# Side-chain changes in a helical minibinder against MntR

The surface covered by the binder was a largely helical face of the transcriptional regulator MntR from Planctomycetota, on which many acidic side chains lay among small nonpolar patches. The binder was a 66-residue miniprotein with three helices.

Target sequence: MATKKQKINRHSRVRSDHRTELAEDYVEAIADIVDASGTCRAVDLAQQFQVSHVTVNRTISRLERDGYVTTAPYAPIELTKAGRRLAETSQQRHEVVFQFLLAIGVGESAAAADSEGIEHHVSPETLAAMKAFLDEQ

Starting binder sequence: SERARREVEQALRILKRAVREGGSFRVQQYAIRIFTKYLDDPEVREEAEEGIRIFNEAFARRRAAH

Here is the predicted structure of the unmutated complex.
Amino acid sequence: MATKKQKINRHSRVRSDHRTELAEDYVEAIADIVDASGTCRAVDLAQQFQVSHVTVNRTISRLERDGYVTTAPYAPIELTKAGRRLAETSQQRHEVVFQFLLAIGVGESAAAADSEGIEHHVSPETLAAMKAFLDEQ
Amino acid sequence: SERARREVEQALRILKRAVREGGSFRVQQYAIRIFTKYLDDPEVREEAEEGIRIFNEAFARRRAAH
């Protein structure tokens, strides 16, 4: 049993999960804002996530380094092909989890909050089971 | 279809409540995707387009307030 290695992996995994969750939330919001309203700027994300402009810019810089967005001075934030794909995957997962919670009788407000807390941690197997349930309704 | 009517009507209720009460952006994102799904269904296209307009008007108002 690799107790030390297991502890280190758990600690590393928690930080990695947080960064992955943040990336998914940001590209999803960027995609939805762009698709509905045409442009997405840092101020829009600061308002949506209730964080400072500094926090948004730091996250956007990370996303650009990771290949999910491009930025330019005085220009809107744009998704790369990889960023658009990540957003679409996250959007589909959000829809399935939210619809599932509604279908089993969870109220709208609770379903919204719980889907936000759950959706990043749903395994592909669990998501497939949720989809199957929804398709049989 | 009857399913399309139920889903669009639900999405409209969800969106209008979220806009009125300052609800989660994620709830609004869900609603927008339902409207987009049914833009090709003539029975509900008008309602779906109205849903998108409601979202955009609320979004524009938030931008103007800052």
């Amino acid at each position: 049993m690799a107790t030390k290695k297991q502890k280190i992996n758990r600690h590393s995994r928690v930080r990695s999960d947080h960064r992955t969750e943040l990336a998914e939330d940001y590209v999803e919001a960027i995609a939805d804002i762009v698709d509905a309203s045409g442009t997405c700027r840092a101020v829009d994300l600061a308002q949506q996530f209730q964080v400072s402009h500094v926090t948004v810019n730091r996250t956007i810089s990370r996303l650009e380094r990771d290949g999910y967005v491009t930025t330019a001075p005085y220009a809107p934030i744009e998704l790369t092909k990889a960023g658009r794909r990540l957003a679409e995957t996250s959007q589909q997962r959000h829809e399935v989890v939210f619809q599932f919670l509604l279908a089993i009788g969870v109220g709208e407000s609770a379903a919204a909050a719980d889907s936000e807390g759950i959706e990043h941690h749903v395994s592909p197997e669990t998501l497939a089971a949720m989809k199957a349930f929804l398709d049989e309704q | 279809s009857e399913r399309a009517r139920r889903e669009v009507e639900q999405a409209l209720r969800i969106l209008k409540r979220a806009v009125r009460e300052g609800g989660s952006f994620r709830v609004q994102q869900y609603a927008i995707r339902i409207f987009t799904k049914y833009l090709d269904d003539p029975e509900v296209r008008e309602e779906a387009e109205e849903g998108i307009r409601i979202f955009n008007e609320a979004f524009a108002r938030r931008r103007a307030a800052h």

In the starting complex, the binder's first helix lay against target Glu108, and its third ran along the target from Ile33 to Asp44. Its second helix spanned the target segments around Asp32, Phe98 and Glu116.

All structures were predicted, and each effect was judged from the computed interface, with nothing measured in a laboratory. Each change was made to the best design so far, called the template, and compared with it.

## Trial 1: Ser24Arg

Ser24Arg left predicted affinity about the same. Ser24, in the binder loop preceding the second helix, had formed a hydrogen bond with target Glu116. Arginine formed a salt bridge with the same residue and also rested against target Ala112. Exchanging one polar interaction for another probably brought little net benefit, since a long charged side chain is costly to immobilize and to strip of water. Serine was retained.

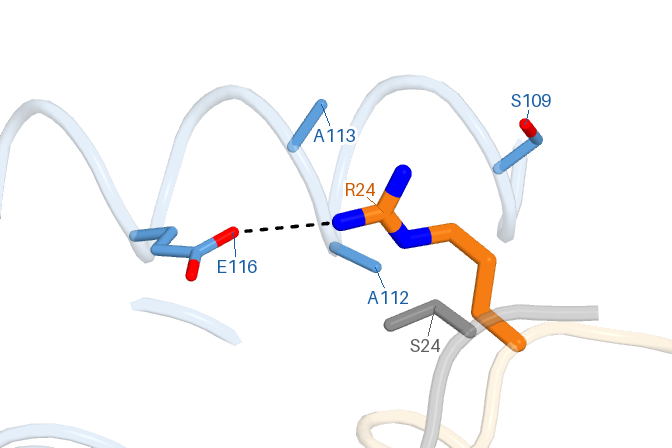
Ser24Arg near target Ala112 and Glu116, with the old side chain in gray, the new one in orange and target residues in blue. The close-ups each come from a single predicted structure, whose polar contacts are dashed; only those that persist from model to model count as bonds in the text.

## Trial 2: Ile14Tyr

Predicted affinity was lower with Ile14Tyr. In the template, this first-helix isoleucine lay against target Glu108. The variant could not be placed on the target with confidence, so no contacts could be assigned to the tyrosine. The larger ring may have fitted poorly in the space occupied by isoleucine, and the change was dropped.

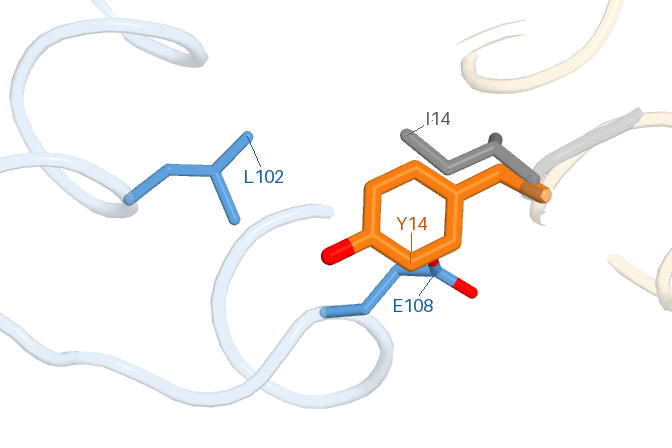
Ile14Tyr, with the variant laid onto the earlier design's pose, beside target Leu102 and Glu108.

## Trial 3: Gln29Ala

Gln29Ala gave higher predicted affinity. Gln29, on the binder's second helix, had touched target Asp32 and hydrogen-bonded to it, whereas alanine kept the contact without the bond. Elsewhere, binder Arg6 gained a hydrogen bond to the backbone of target Gln137, and binder Arg63 gained one to target Ser37. Binder Phe25 lost contact with target Ala29, and binder Asn56 lost its bonds to the target's Ala36 backbone and Ser37.

Alanine favors helices and takes little room, so it may have stabilized the helix or let it settle more comfortably against the target. The variant became the template.

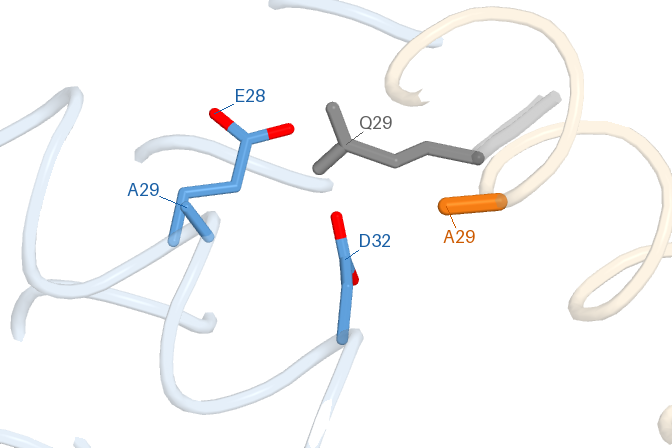
Gln29Ala with target Glu28, Ala29 and Asp32.

## Trial 4: Arg26Asn

With Arg26Asn, predicted affinity was much lower. From the binder's second helix, Arg26 had formed salt bridges with target Asp25, Glu28 and Glu119 while lying against target His94 and Glu116. No reliable binding arrangement emerged for the variant. Asparagine is short and neutral, and presumably could neither span this acidic cluster nor offset its charge. The template kept arginine.

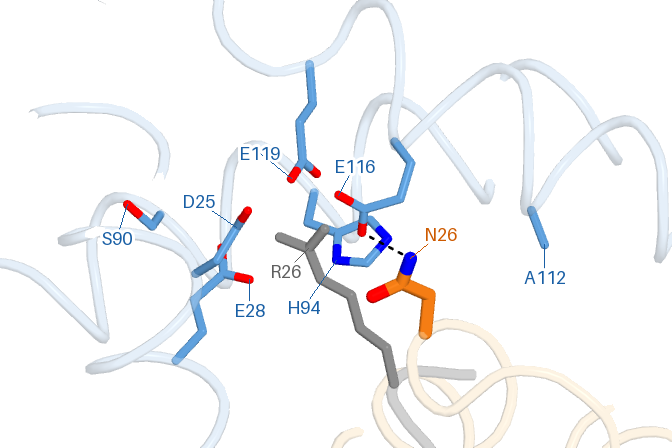
Arg26Asn among target Asp25, Glu28, His94, Glu116 and Glu119.

## Trial 5: Thr36Lys

The Thr36Lys variant had higher predicted affinity than the template. Thr36, late in the binder's second helix, had made no consistent contact with the target, and lysine only grazed target Asp35. A contact between binder Arg62 and target Gln47 was lost. These contacts alone did not explain the gain, although added positive charge near an acidic surface may have helped at longer range. Lys36 was carried forward.

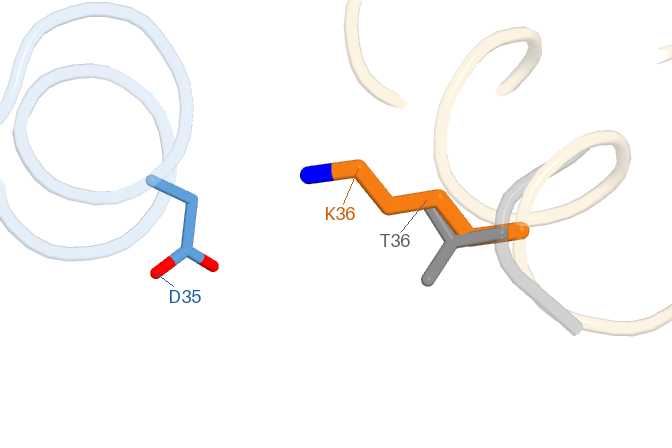
Thr36Lys beside target Asp35.

## Trial 6: Phe25Trp

Phe25Trp made no appreciable difference to predicted affinity. In the template, Phe25 at the start of the binder's second helix rested on target Asp32 and Ile33. Tryptophan kept the Ile33 contact and exchanged Asp32 for target Gln48, to which it also formed a hydrogen bond. The site appeared to accept either aromatic ring, with the new interactions perhaps only balancing the lost one. Phenylalanine stayed.

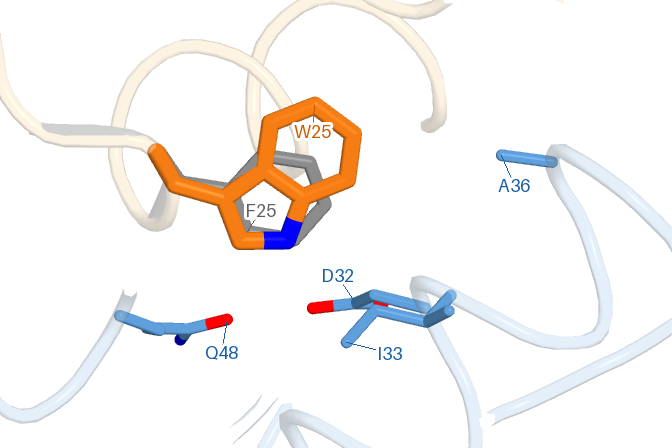
Phe25Trp with target Asp32, Ile33, Ala36 and Gln48.

## Trial 7: Tyr30His

Tyr30His resulted in much lower predicted affinity. Tyr30, in the middle of the binder's second helix, had lain across target His94, Glu95, Phe98 and Gln99 and hydrogen-bonded to Gln99. Histidine preserved that bond and the contacts with Phe98 and Gln99, but no longer reached His94 or Glu95. Binder Arg6, Gln10 and Phe59 also lost contact with target Gln137, Leu102 and Ala36, respectively.

A new hydrogen bond from binder Arg26 to target His94 and a contact from binder His66 to target Val43 did not compensate. Because a bond to Gln99 survived, the value of tyrosine probably lay in the surface covered by its larger side chain. The change was rejected.

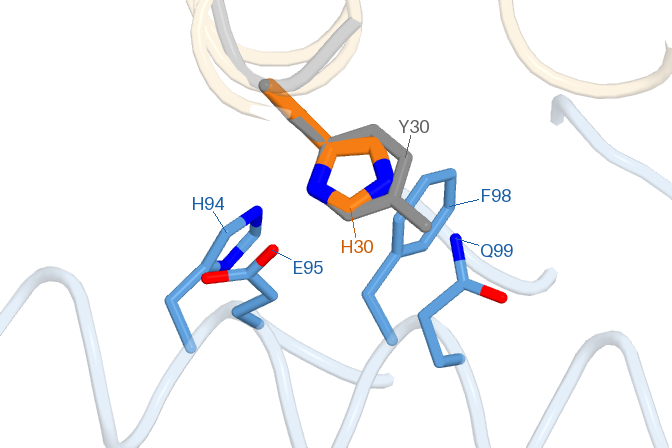
Tyr30His against target His94, Glu95, Phe98 and Gln99.

## Trial 8: Gln10Trp

Gln10Trp lowered predicted affinity. Gln10, on the binder's first helix, had touched target Leu102, and tryptophan extended this contact to target Phe98 and Gln99. Binder Arg33 gained a salt bridge with target Glu95, binder Lys36 bonded to the backbone of target Asp35, and binder Glu7 was no longer close to the like charge of Glu95.

Against these gains, binder Arg3 lost its salt bridge with target Asp135, and binder Arg6 lost contact with target Gln137. The bulky ring may have displaced the start of the helix, at a cost greater than the benefit of local packing. Glutamine was kept.

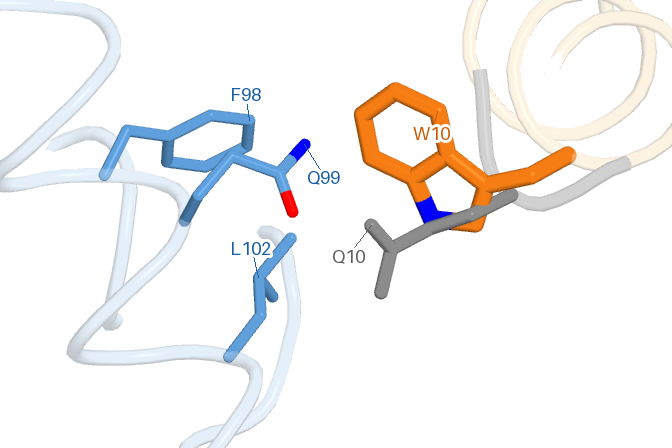
Gln10Trp near target Phe98, Gln99 and Leu102.

## Trial 9: Arg26Pro

Predicted affinity was lower for Arg26Pro than for the template. Proline maintained the contact with target His94 but lost arginine's salt bridges with target Glu28 and Glu119. Binder Val27 gained contact with target Ala112 and binder Arg63 bonded to target Thr39, while the binder's first helix lost contact with target Leu102 and Gln137. Loss of charge pairing was the likeliest cause, and proline may also have altered the helix backbone. Arg26 remained in place.

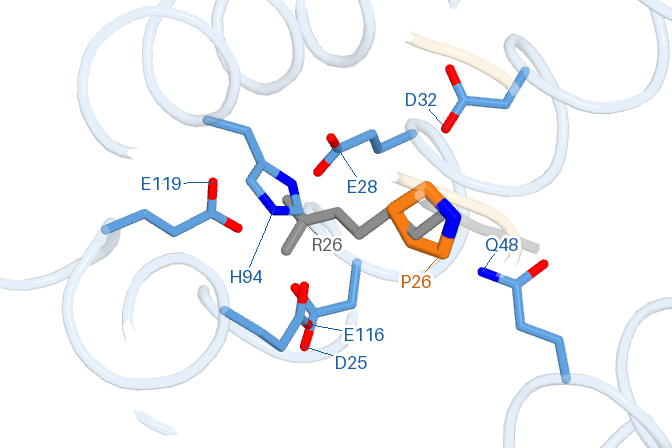
Arg26Pro with target Glu28, His94, Glu119 and neighboring residues.

## Trial 10: Ile32Asn

Higher predicted affinity followed the Ile32Asn change. Neither side chain made a persistent target contact from this position on the binder's second helix. Elsewhere, binder Arg63 gained a hydrogen bond to target Thr39, and binder Arg6 lost contact with target Gln137. The contacts offered no clear explanation, and the effect may have been indirect. Asn32 joined Ala29 and Lys36 in the template.

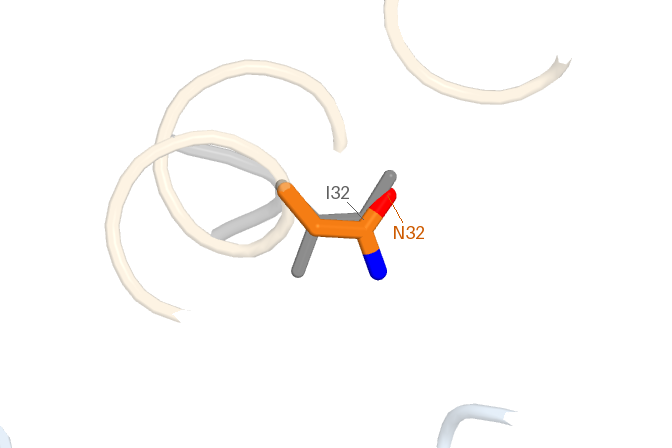
Ile32Asn on the binder, with no target residue close enough to be drawn.

## Trial 11: Asn56Lys

Asn56Lys produced higher predicted affinity. Asn56, on the binder's third helix, had only brushed target Ala36, whereas lysine lay against it. Salt bridges appeared between binder Arg33 and target Glu95 and between binder Lys36 and target Asp35. Target Glu95 was no longer close to the like charge of binder Glu7, though it also lost its contact with binder Ile34 and its salt bridge with binder Lys37.

The long hydrocarbon portion of lysine plausibly suited the alanine methyl group, and the rearranged charge pairs may have contributed. This variant became the template.

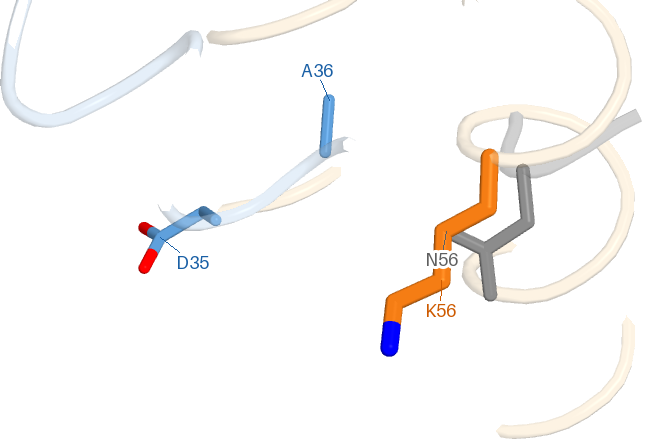
Asn56Lys beside target Asp35 and Ala36.

## Trial 12: Arg17Lys

Predicted affinity was essentially unchanged by Arg17Lys. Arg17, on the binder's first helix, had formed a salt bridge with target Glu108, with which lysine made only marginal contact. Either this bridge contributed little or a nearby positive charge was sufficient. The change was not adopted.

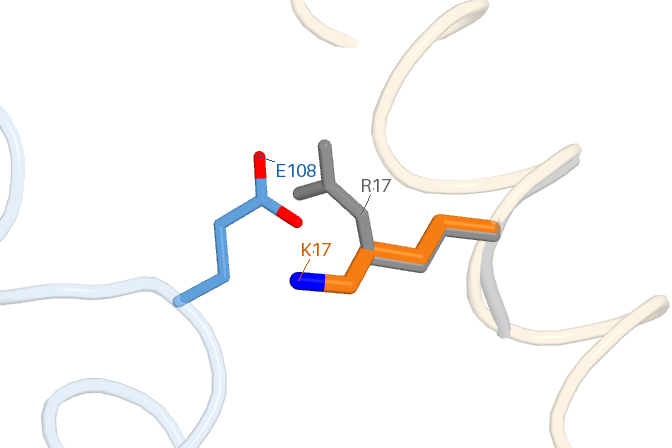
Arg17Lys beside target Glu108.

## Trial 13: Arg26Ile

Arg26Ile had lower predicted affinity than the template. Isoleucine rested against target Glu116, giving up arginine's salt bridges with target Glu28 and Glu119 and its contact with target His94. Binder Arg33 picked up a salt bridge with Glu28, and binder Lys36 lay against target Asp35, but these did not make up the loss. As with asparagine and proline, the result suggested that an uncharged side chain was a poor match for this acidic site. Arginine was retained.

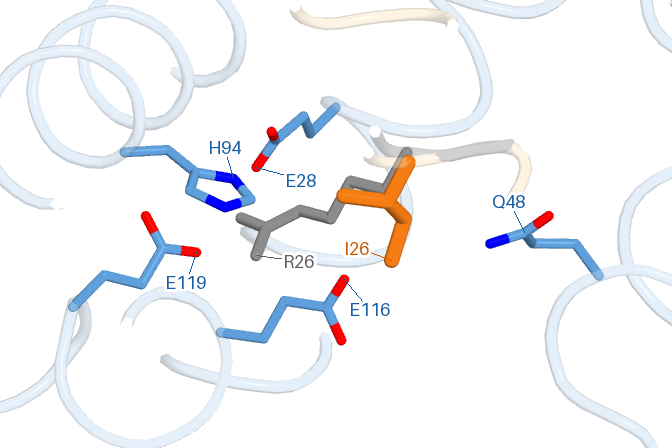
Arg26Ile among target Glu28, His94, Glu116 and Glu119.

## Trial 14: Val27Asp

With Val27Asp, predicted affinity stayed about level. Both side chains made only glancing contact with target Ala112 from the binder's second helix, and binder Arg26 gained a hydrogen bond to target His94. The position was probably too lightly engaged for even a negative charge to matter much. The template kept valine.

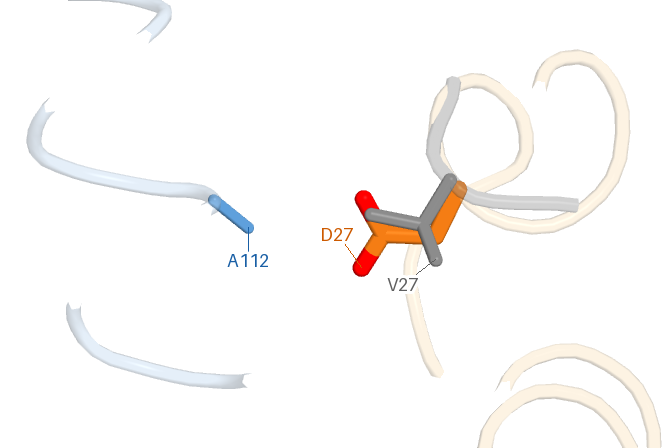
Val27Asp near target Ala112.

## Trial 15: Phe59Glu

Phe59Glu led to lower predicted affinity. Phe59, on the binder's third helix, had covered target Ile33, Ala36 and Ser37. Glutamate touched Ala36 and hydrogen-bonded to Ser37 but lost Ile33. Binder Lys56 also left target Ala36, and binder Arg63 lost its bond to the backbone of target Thr39.

New contacts from binder Arg3, Arg6 and Phe25 did not offset these losses, nor did the separation of Arg63 from the like charge of target Arg41. A carboxylate was probably a poor substitute for an aromatic ring over this mostly nonpolar patch, and the change was discarded.

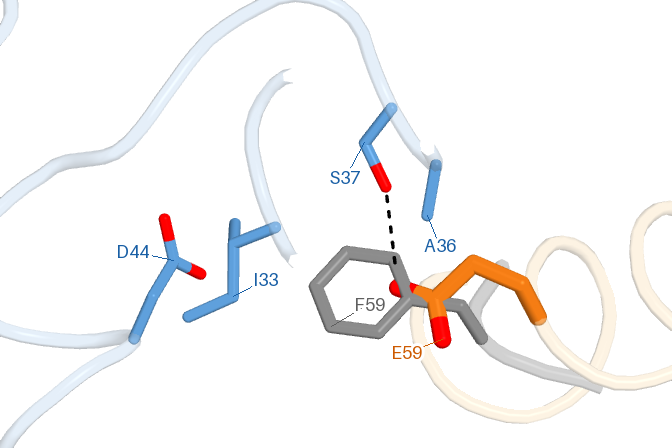
Phe59Glu with target Ile33, Ala36, Ser37 and Asp44.

## Trial 16: Arg62Ala

Arg62Ala had little effect on predicted affinity. Arg62, near the end of the binder's third helix, had leaned on target Gln47, while alanine made no lasting contact. That interaction appeared dispensable, consistent with its loss in the Thr36Lys trial. The template was left as it stood.

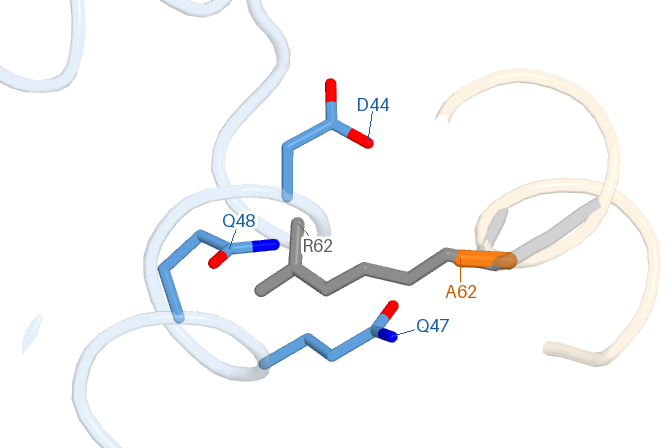
Arg62Ala near target Asp44, Gln47 and Gln48.

## The design with Gln29Ala, Ile32Asn, Thr36Lys and Asn56Lys

The best design overall carried these four changes. Its predicted affinity was much higher than that of the starting binder, and its interface was modelled with confidence.

Final binder sequence: SERARREVEQALRILKRAVREGGSFRVQAYANRIFKKYLDDPEVREEAEEGIRIFKEAFARRRAAH

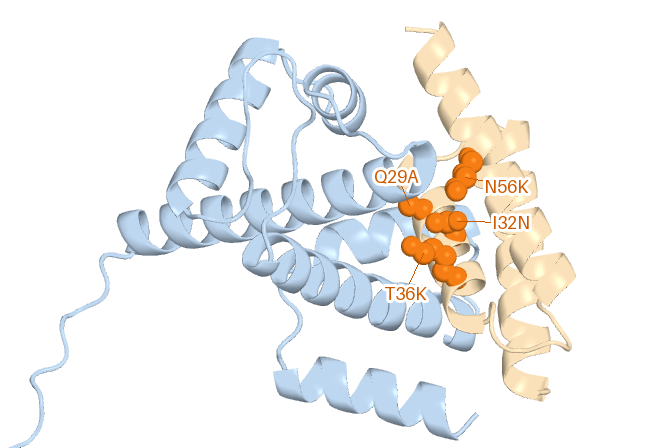
The whole final complex, with the target in pale blue, the binder in pale orange and the side chains that differ from the start as orange spheres.

## What the predictions favored on this surface

The predictions pointed most strongly to two positions on the binder's second helix. Position 26 favored arginine, long and positively charged, facing target Glu28 and Glu119. Position 30 favored the broad ring of tyrosine across target Glu95, Phe98 and Gln99. The nonpolar patch around target Ile33 and Ala36 suited aromatic residues, with phenylalanine at binder position 59 and either phenylalanine or tryptophan at 25.

Around this core, the predictions favored a small alanine at binder position 29 opposite target Asp32, and lysines at 36 and 56 beside target Asp35 and Ala36. Asparagine was preferred to isoleucine at binder position 32 for no evident reason. Binder Arg3, Arg33 and Arg63 also paired with target carboxylates, although none was varied.

The changes to avoid, judged by predicted affinity, were neutral residues at binder position 26, a smaller ring at 30, an acid at 59, and bulky aromatics at 10 or 14. The substitutions tried at binder positions 17, 24, 27 and 62 made little difference. Overall, the predictions favored positive charge at the target's acidic cluster, aromatic cover from the second and third helices, and moderately sized side chains where the first helix met target Leu102 and Glu108.